The target is a DUF3303 domain-containing protein from the TACK group, possibly a single domain of it: MRYVLITKPYGDPSRDEVVKAMGIAKRIVENPESAVPNAKLLFAYAGKAKPEFYTAWEASDPEGLAEEFLKFTPLGFHTELLPVESLDEWLARFI

The starting binder is a nanobody of 113 residues: QVQLQESGGGLVQAGGSLRLSCAASGNIRFRLYTGWYRQAPGKEREFVAAITWEDYTRYADSVKGRFTISRDNAKNTVYLQMNSLKPEDTAVYYCASLFNLYWGQGTQVTVSS

This is the structural model for those sequences.
Amino acid sequence: MRYVLITKPYGDPSRDEVVKAMGIAKRIVENPESAVPNAKLLFAYAGKAKPEFYTAWEASDPEGLAEEFLKFTPLGFHTELLPVESLDEWLARFI
Amino acid sequence: QVQLQESGGGLVQAGGSLRLSCAASGNIRFRLYTGWYRQAPGKEREFVAAITWEDYTRYADSVKGRFTISRDNAKNTVYLQMNSLKPEDTAVYYCASLFNLYWGQGTQVTVSS
């Protein structure tokens, strides 16, 4: 199943907290299979105007995916998981 | 296997208080993160507050200073203390685990003016 994860600050995280969050995000992007062994990273984007980022995953273990992103929570970042499907799949159910 | 059970909702006058409870049963992994969300009629579900196993807490701006999230490890229960309630706090309140991966059934909170 596919998920989009939206990770964004929920206050004013300190410089140190942002640097730590960037380190976690870097490890995820560079070695996604190490970070979440039962998932594939489909894309990763950051907001240009805000310190937000968006990742998409193919995962059979959404709990393991969520646990990795819990590392951002004490750094002042909130994560939301959106179960998704391709637009083609969505349209095929209505045509 | 995991069940989340909300309680403590009801009708209360503006300025009053309520305490919501979220009891979790099943896999302890789901207690790593517990969040409260709410949905008012005609609106999208919104984040309210969250607590981690290590007692890190966070709040939506609209509730900071009025709501307090806490945990009782002995009872496997997370509480949302809601003070200084306003009519705009009227909603169905849901607890969720592992961010928004799993949901309870919801409890109605109604704040009359």
């Amino acid at each position: 199943m596919r998920y989009v994860l939206i990770t964004k600050p929920y206050g004013d995280p300190s410089r140190d907290e942002v640097v730590k969050a960037m380190g976690i995000a870097k490890r995820i992007v560079e070695n996604p299979e190490s970070a979440v062994p039962n998932a594939k990273l489909l894309f990763a984007y950051a907001g240009k105007a805000k310190p937000e980022f968006y990742t998409a995953w193919e995962a059979s273990d959404p709990e393991g995916l969520a646990e990795e992103f819990l590392k951002f929570t004490p750094l002042g970042f909130h994560t939301e998981l959106l179960p998704v499907e391709s637009l083609d799949e969505w349209l095929a159910r209505f045509i | 296997q995991v069940q989340l059970q909300e309680s403590g909702g009801g009708l209360v006058q503006a300025g009053g208080s309520l305490r919501l409870s979220c009891a979790a049963s099943g896999n302890i992994r789901f207690r790593l993160y517990t969040g409260w969300y709410r949905q008012a009629p005609g609106k999208e579900r919104e984040f309210v507050a969250a607590i981690t196993w290590e007692d890190y807490t966070r709040y939506a701006d609209s509730v900071k200073g009025r709501f307090t999230i806490s945990r009782d490890n002995a009872k496997n229960t997370v509480y949302l203390q809601m003070n200084s309630l306003k009519p705009e706090d009227t909603a169905v309140y849901y607890c969720a685990s592992l961010f928004n991966l799993y949901w309870g059934q919801g409890t109605q909170v109604t704040v009359s003016s």

The target site combines helical residues (P62, E63, A66, E67, F69, L70, T73), strand residues (Y3 and H78 through P83) and loop residues (Y10, G11, D12, P74). Numbering runs sequentially along each chain, without an antibody scheme. All structures and binding effects here are computed, and none is measured. Every substitution is in the binder, and each round is compared with the current lead, initially the starting nanobody.

Round 1: what does F99->L do in CDR3? The starting nanobody cannot be placed reliably on the target, so F99 has no known partners.

Prediction: The modelled interaction gets weaker. Leucine keeps the position hydrophobic while removing the ring, but the placement remains uncertain and no contact explains the loss.

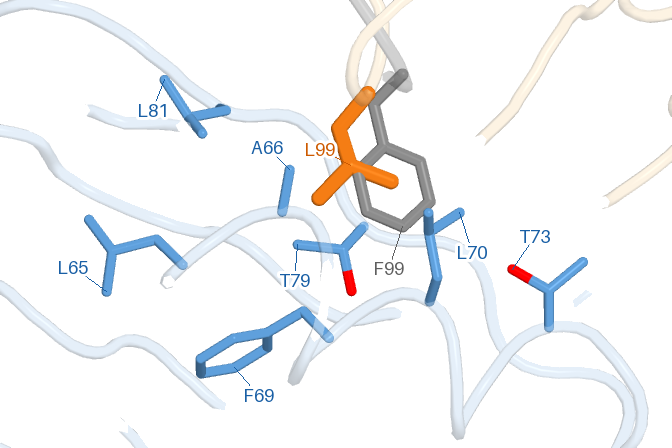
F99->L is shown near target F69, L70 and T79, with the old side chain gray, the new one orange and target residues blue. Only one of the repeated predictions is pictured each time, with dashes for its possible hydrogen bonds; a bond that most other predictions lack is treated as absent in the text.

Round 2: what about L98->V, one position earlier in CDR3? L98 likewise has no established contacts.

Prediction: This also weakens the modelled interaction. Valine is shorter and branches closer to the backbone, though without a dependable binding geometry the result cannot be traced to either feature.

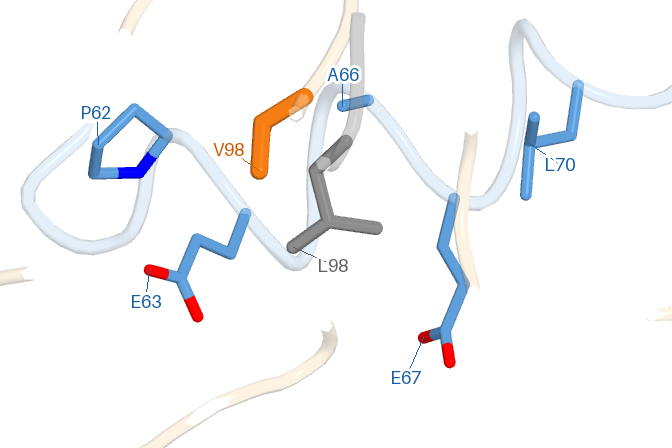
L98->V is shown with target P62, E63, A66, E67 and L70.

Round 3: how does L101->D fare? It puts a negative charge in place of a CDR3 leucine whose partners are undefined.

Prediction: The modelled interaction is weaker. An acidic side chain could be unwelcome at a site that already carries several glutamates, but the variant has no settled position to support that guess.

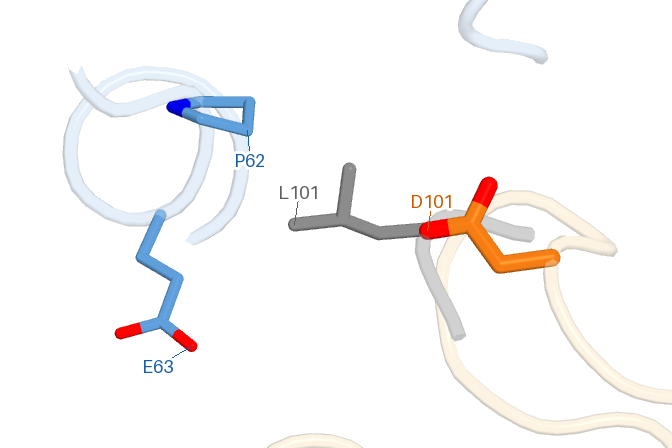
L101->D is shown beside target P62 and E63.

Round 4: what follows from N100->Y? This small polar CDR3 residue, with no assignable contacts, becomes a large aromatic one.

Prediction: A weaker modelled interaction follows. Tyrosine offers more surface and can still form hydrogen bonds, yet the nanobody finds no reliable placement.

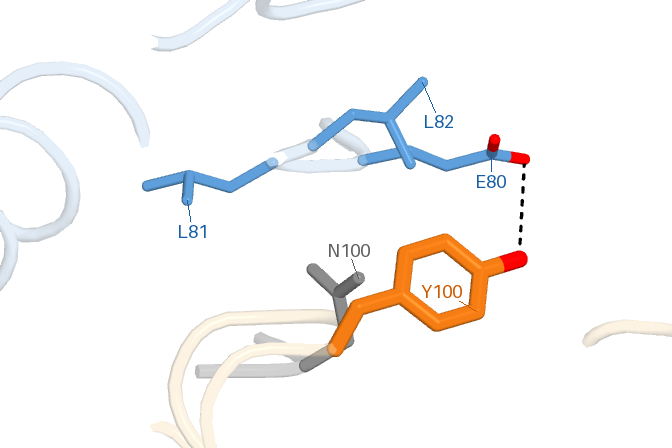
N100->Y is shown with target E80, L81 and L82.

Round 5: what happens in CDR1 with L32->I? What L32 touches is unknown.

Prediction: The modelled interaction weakens. Isoleucine has the same size and oily character as leucine with different branching, and the still uncertain complex offers no explanation.

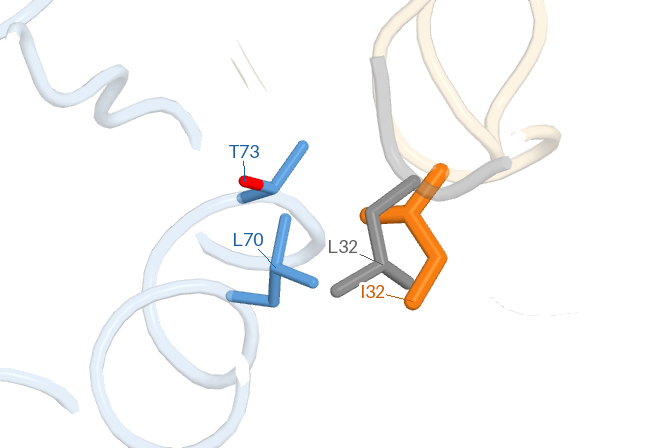
L32->I is shown near target L70 and T73, with the old binder overlaid on the new pose.

Round 6: what is the effect of F30->M, also in CDR1? F30 has no identifiable partner on the target.

Prediction: Trading the rigid ring for a flexible chain makes the modelled interaction weaker. The way the proteins meet stays unresolved, as does the reason.

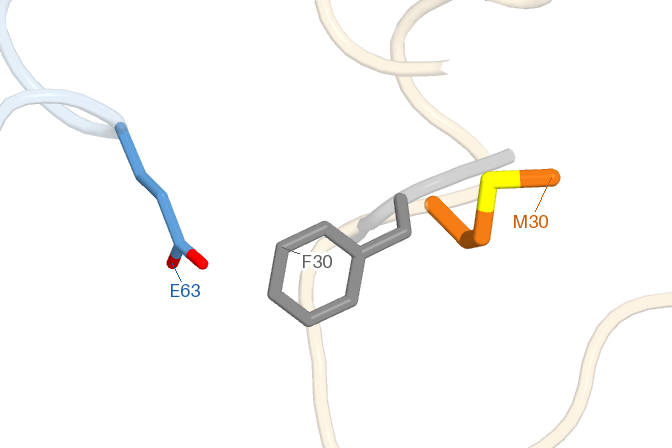
F30->M is shown with target E63.

Round 7: how does N100->F compare? The original CDR3 asparagine is still in place, its contacts still undefined.

Prediction: The modelled interaction gets weaker, again with no trustworthy placement. Rings with and without a hydroxyl both lose here, so bulk may be the problem. The starting nanobody remains the current lead.

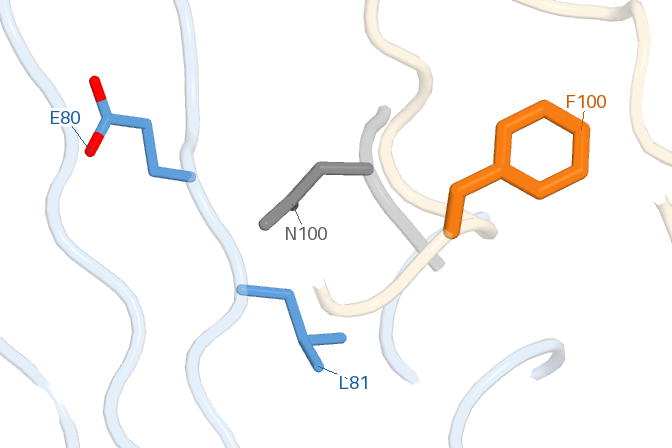
N100->F is shown beside target E80 and L81.

Round 8: what do L32->K/F99->L/N100->T do together? None of the original residues, one in CDR1 and two in CDR3, has established contacts.

Prediction: The modelled interaction gets stronger, a defined interface appears, and all three substitutions carry forward into the current lead. Binder K32 forms a salt bridge with target E67. Binder L99 lies against target A66, F69, L70 and T79, while binder T100 rests on target E80 and hydrogen-bonds to the backbone of L81.

Charge pairing, hydrophobic burial and a backbone hydrogen bond plausibly work together to fix the orientation. No single substitution can take the credit, and F99->L by itself loses in round 1.

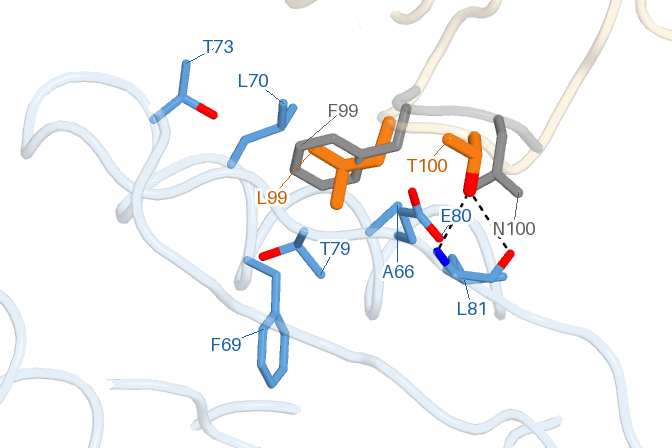
F99->L/N100->T is shown with target A66, F69, L70, T79, E80 and L81.

Round 9: what comes of Y33->V? In the current lead, this CDR1 tyrosine leans against target L70 and T73.

Prediction: The modelled interaction becomes weaker. Valine makes no lasting contact with the target. Binder R29 also loses its packing and salt bridge with target E63, and binder K32 its salt bridge with E67. The large ring probably both reaches the helix and helps hold CDR1 where its charges can pair.

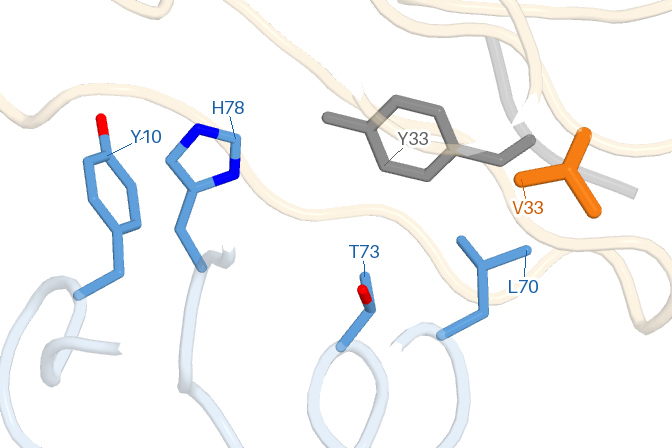
Y33->V is shown with target Y10, L70, T73 and H78.

Round 10: what does L99->Y change? This CDR3 leucine sits among target A66, F69, L70 and T79.

Prediction: It weakens the modelled interaction, despite new hydrogen bonds to target T73 and the backbone of F69. The tyrosine touches target F69, L70, H78 and T79 but leaves A66. Elsewhere, binder Y56 gains contact with target T73, and binder R58 loses its hydrogen bond to the backbone of target P74. In this arrangement leucine seems the better fit, and added hydrogen bonds need not pay for a shifted interface.

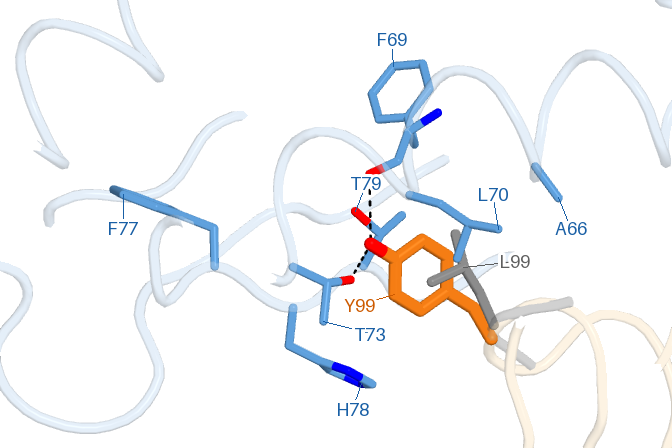
L99->Y is shown with target A66, F69, L70, T73, H78 and T79.

Round 11: how does Y56->N/R58->T/L101->V turn out? In CDR2, Y56 touches target P74, while R58 lies against target Y10 and hydrogen-bonds to the P74 backbone. In CDR3, L101 meets target P62 and E63.

Prediction: The modelled interaction gets much weaker, and the nanobody can no longer be positioned with confidence. All three side chains shrink, which may strip support from both ends of the interface. Their separate shares are unknown.

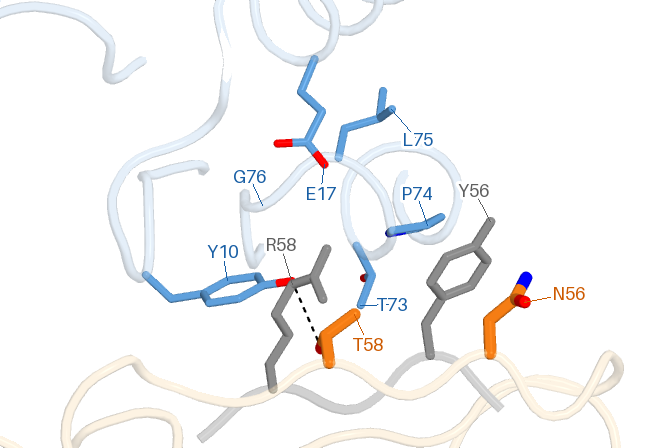
Y56->N/R58->T is shown with target Y10, T73, P74 and L75.

Round 12: what about L101->Y on its own? The CDR3 leucine contacts target P62 and E63.

Prediction: The result is a weaker modelled interaction. Tyrosine keeps target P62 and reaches Y3, L81 and P83, while binder L98 gains target P62 and A66. However, binder L99 leaves target F69, binder Y102 loses its packing and hydrogen bond with target E63, and binder D61 comes near the like-charged target D12. The ring appears to win its contacts by shifting the nanobody at a net cost.

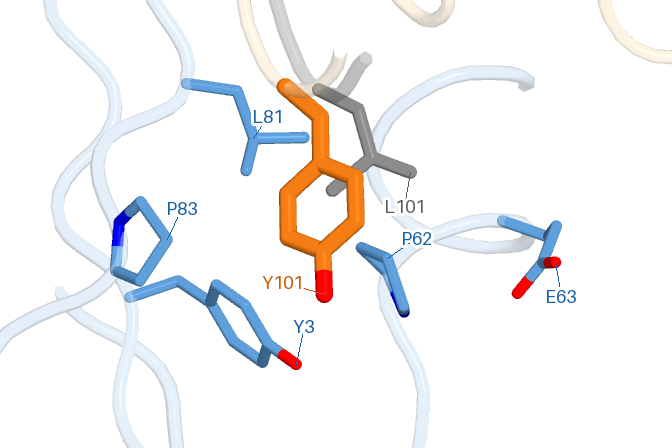
L101->Y is shown with target Y3, P62, E63, L81 and P83.

Round 13: what happens with R29->H/R58->F/L101->W? R29 in CDR1 lies against target E63 and forms salt bridges with E63 and E67. R58 engages target Y10 and P74, and L101 touches target P62 and E63.

Prediction: The modelled interaction weakens sharply and loses its defined geometry. Histidine is shorter than arginine and mostly uncharged, so it is unlikely to keep the salt bridges, and tryptophan may crowd position 101. The round cannot separate these possibilities or judge F58 alone.

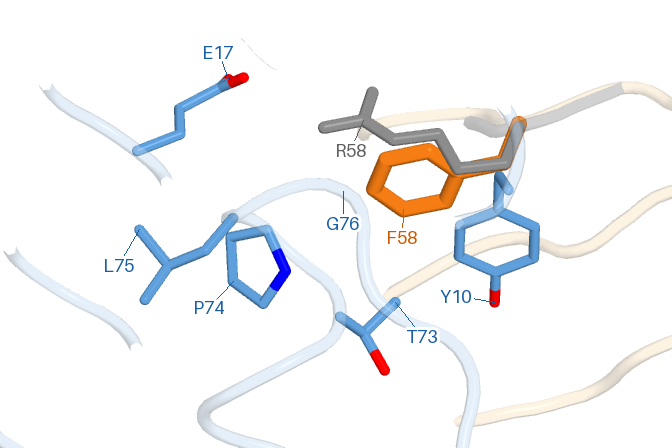
R58->F is shown near target Y10, T73 and P74, with the variant overlaid on the earlier design's pose.

Round 14: what does F30->L do? This CDR1 phenylalanine only grazes target E63.

Prediction: The modelled interaction is essentially unchanged, and the substitution is not kept. Leucine has no persistent target partner, while binder N27 picks up a hydrogen bond to target E63. Position 30 seems peripheral to this interface, although methionine there loses in the starting nanobody.

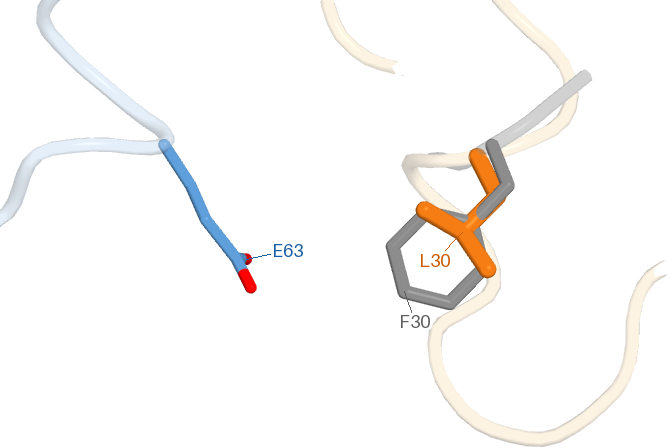
F30->L is shown with target E63.

Round 15: what is the effect of Y33->F/T52->G/L101->P? Y33 contacts target L70 and T73, T52 in CDR2 also touches T73, and L101 meets target P62 and E63.

Prediction: The modelled interaction becomes far weaker, with no reliable placement left. The substitutions remove a hydroxyl, delete a side chain and constrain the CDR3 backbone. Glycine and proline could each alter a loop's shape, so this does not show that the Y33 hydroxyl is needed.

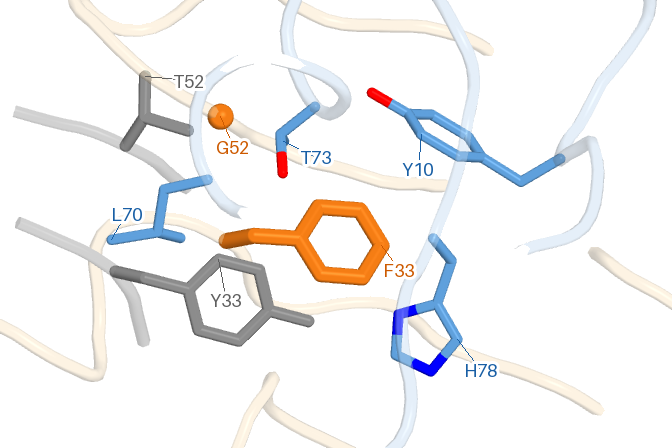
Y33->F/T52->G is shown with target Y10, L70, T73 and H78.

Round 16: how does R58->Y fare? The CDR2 arginine rests against target Y10 and hydrogen-bonds to the backbone of P74.

Prediction: The modelled interaction strengthens, and Y58 joins the current lead. Its ring contacts target Y10, T73 and P74. The backbone hydrogen bond goes, as do the contacts of binder T52 with target T73 and binder Y56 with target P74. A broad ring probably suits this uncharged patch better than a flexible, charged chain, since aromatics pack well against proline and other aromatics.

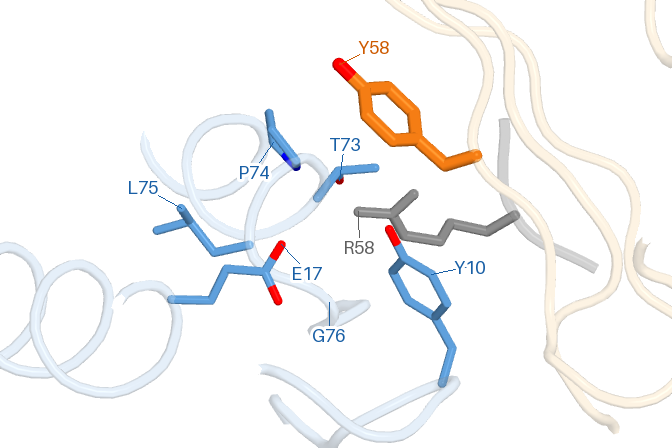
R58->Y is shown with target Y10, T73, P74 and L75.

Round 17: what does L98->V do in the current lead? Here the CDR3 leucine lies against target E63.

Prediction: The modelled interaction gets stronger, and V98 is carried forward. Valine still touches target E63, while binder L101 moves off E63 and gains target L81 and P83. Binder Y33 gives up target T73, and binder L99 gives up F69. The shorter side chain may let CDR3 settle toward the hydrophobic strand residues. The same substitution loses in round 2, so its value evidently depends on the surrounding sequence.

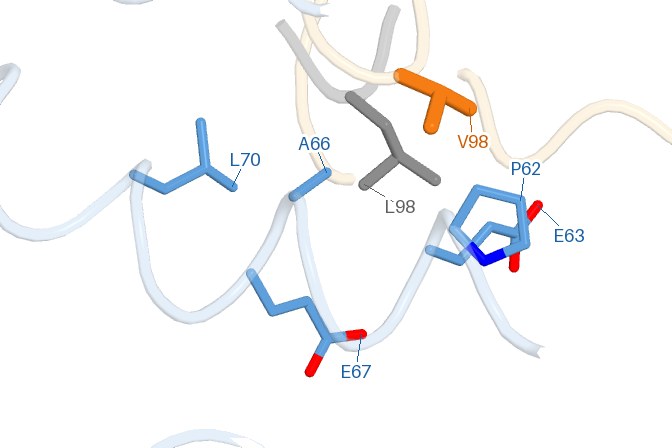
L98->V is shown with target P62, E63, A66, E67 and L70.

Round 18: what comes of R29->S/Y58->F/V98->G? R29 forms a salt bridge with target E63, Y58 covers target Y10, T73 and P74, and V98 touches E63.

Prediction: The modelled interaction gets weaker. Serine offers target E63 a hydrogen bond in place of the salt bridge, phenylalanine keeps the tyrosine's partners, and glycine only brushes target A66 and L81. Binder L99 exchanges target L81 for F69, binder L101 exchanges target P83 for E63, and binder Y102 hydrogen-bonds to E63. The lost charge pair and a looser CDR3 are plausible causes, but neither is isolated.

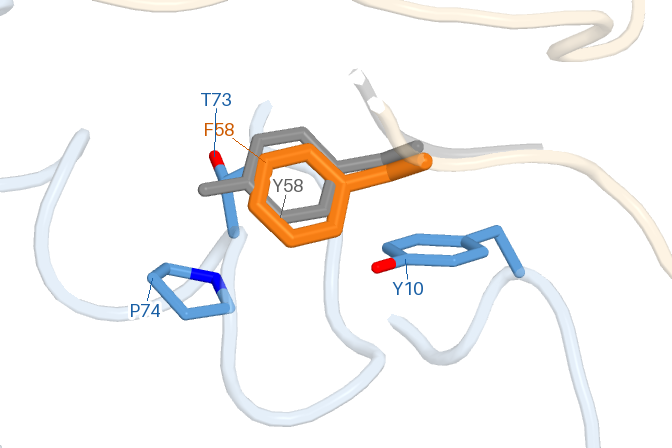
Y58->F is shown with target Y10, T73 and P74.

The best design overall comes from round 17 and carries L32->K/R58->Y/L98->V/F99->L/N100->T. Its modelled interaction is far stronger than that of the start, and its interface is predicted with confidence.

Its sequence is: QVQLQESGGGLVQAGGSLRLSCAASGNIRFRKYTGWYRQAPGKEREFVAAITWEDYTYYADSVKGRFTISRDNAKNTVYLQMNSLKPEDTAVYYCASVLTLYWGQGTQVTVSS

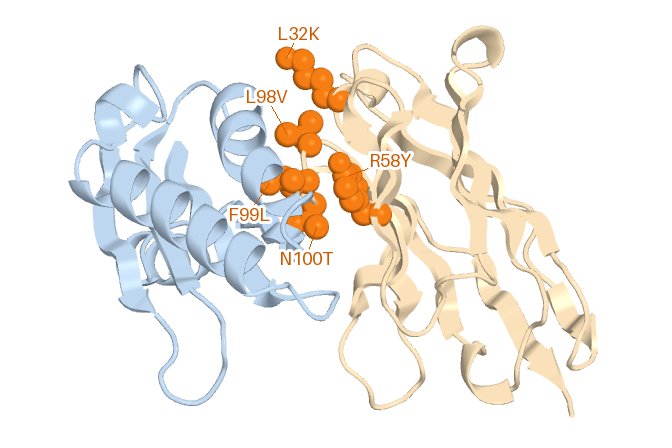
The whole final complex is shown with the target pale blue, the binder pale orange and the side chains that differ from the start as orange spheres.

What does this target want from a binder? The predictions favor positive side chains facing its acidic helix, with binder R29 paired to target E63 and binder K32 to target E67, supported by the large ring of binder Y33 against target L70.

In CDR3, they favor moderate size. Binder V98 sits beside target E63, binder L99 covers target A66, L70, T79 and L81, and binder L101 meets target P62, L81 and P83. Between them, the small polar T100 touches target E80 and hydrogen-bonds to the L81 backbone. Across the site, they favor an aromatic at binder position 58, where tyrosine spans target Y10, T73 and P74. The framework also takes part, with binder F47 against target Y10 and H78 and binder D61 against target G11, though neither is varied.

The predictions argue against shrinking binder position 33 to valine and against tyrosine at 99 or 101. Rings at 100 and aspartate at 101 also lose, though only the poorly placed starting nanobody tests them. Removing the charge at 29 or putting glycine or proline into the loops looks risky, on evidence from combined substitutions alone. These preferences depend on context, since F99->L and L98->V each lose in the starting nanobody yet both belong to the design predicted to bind best.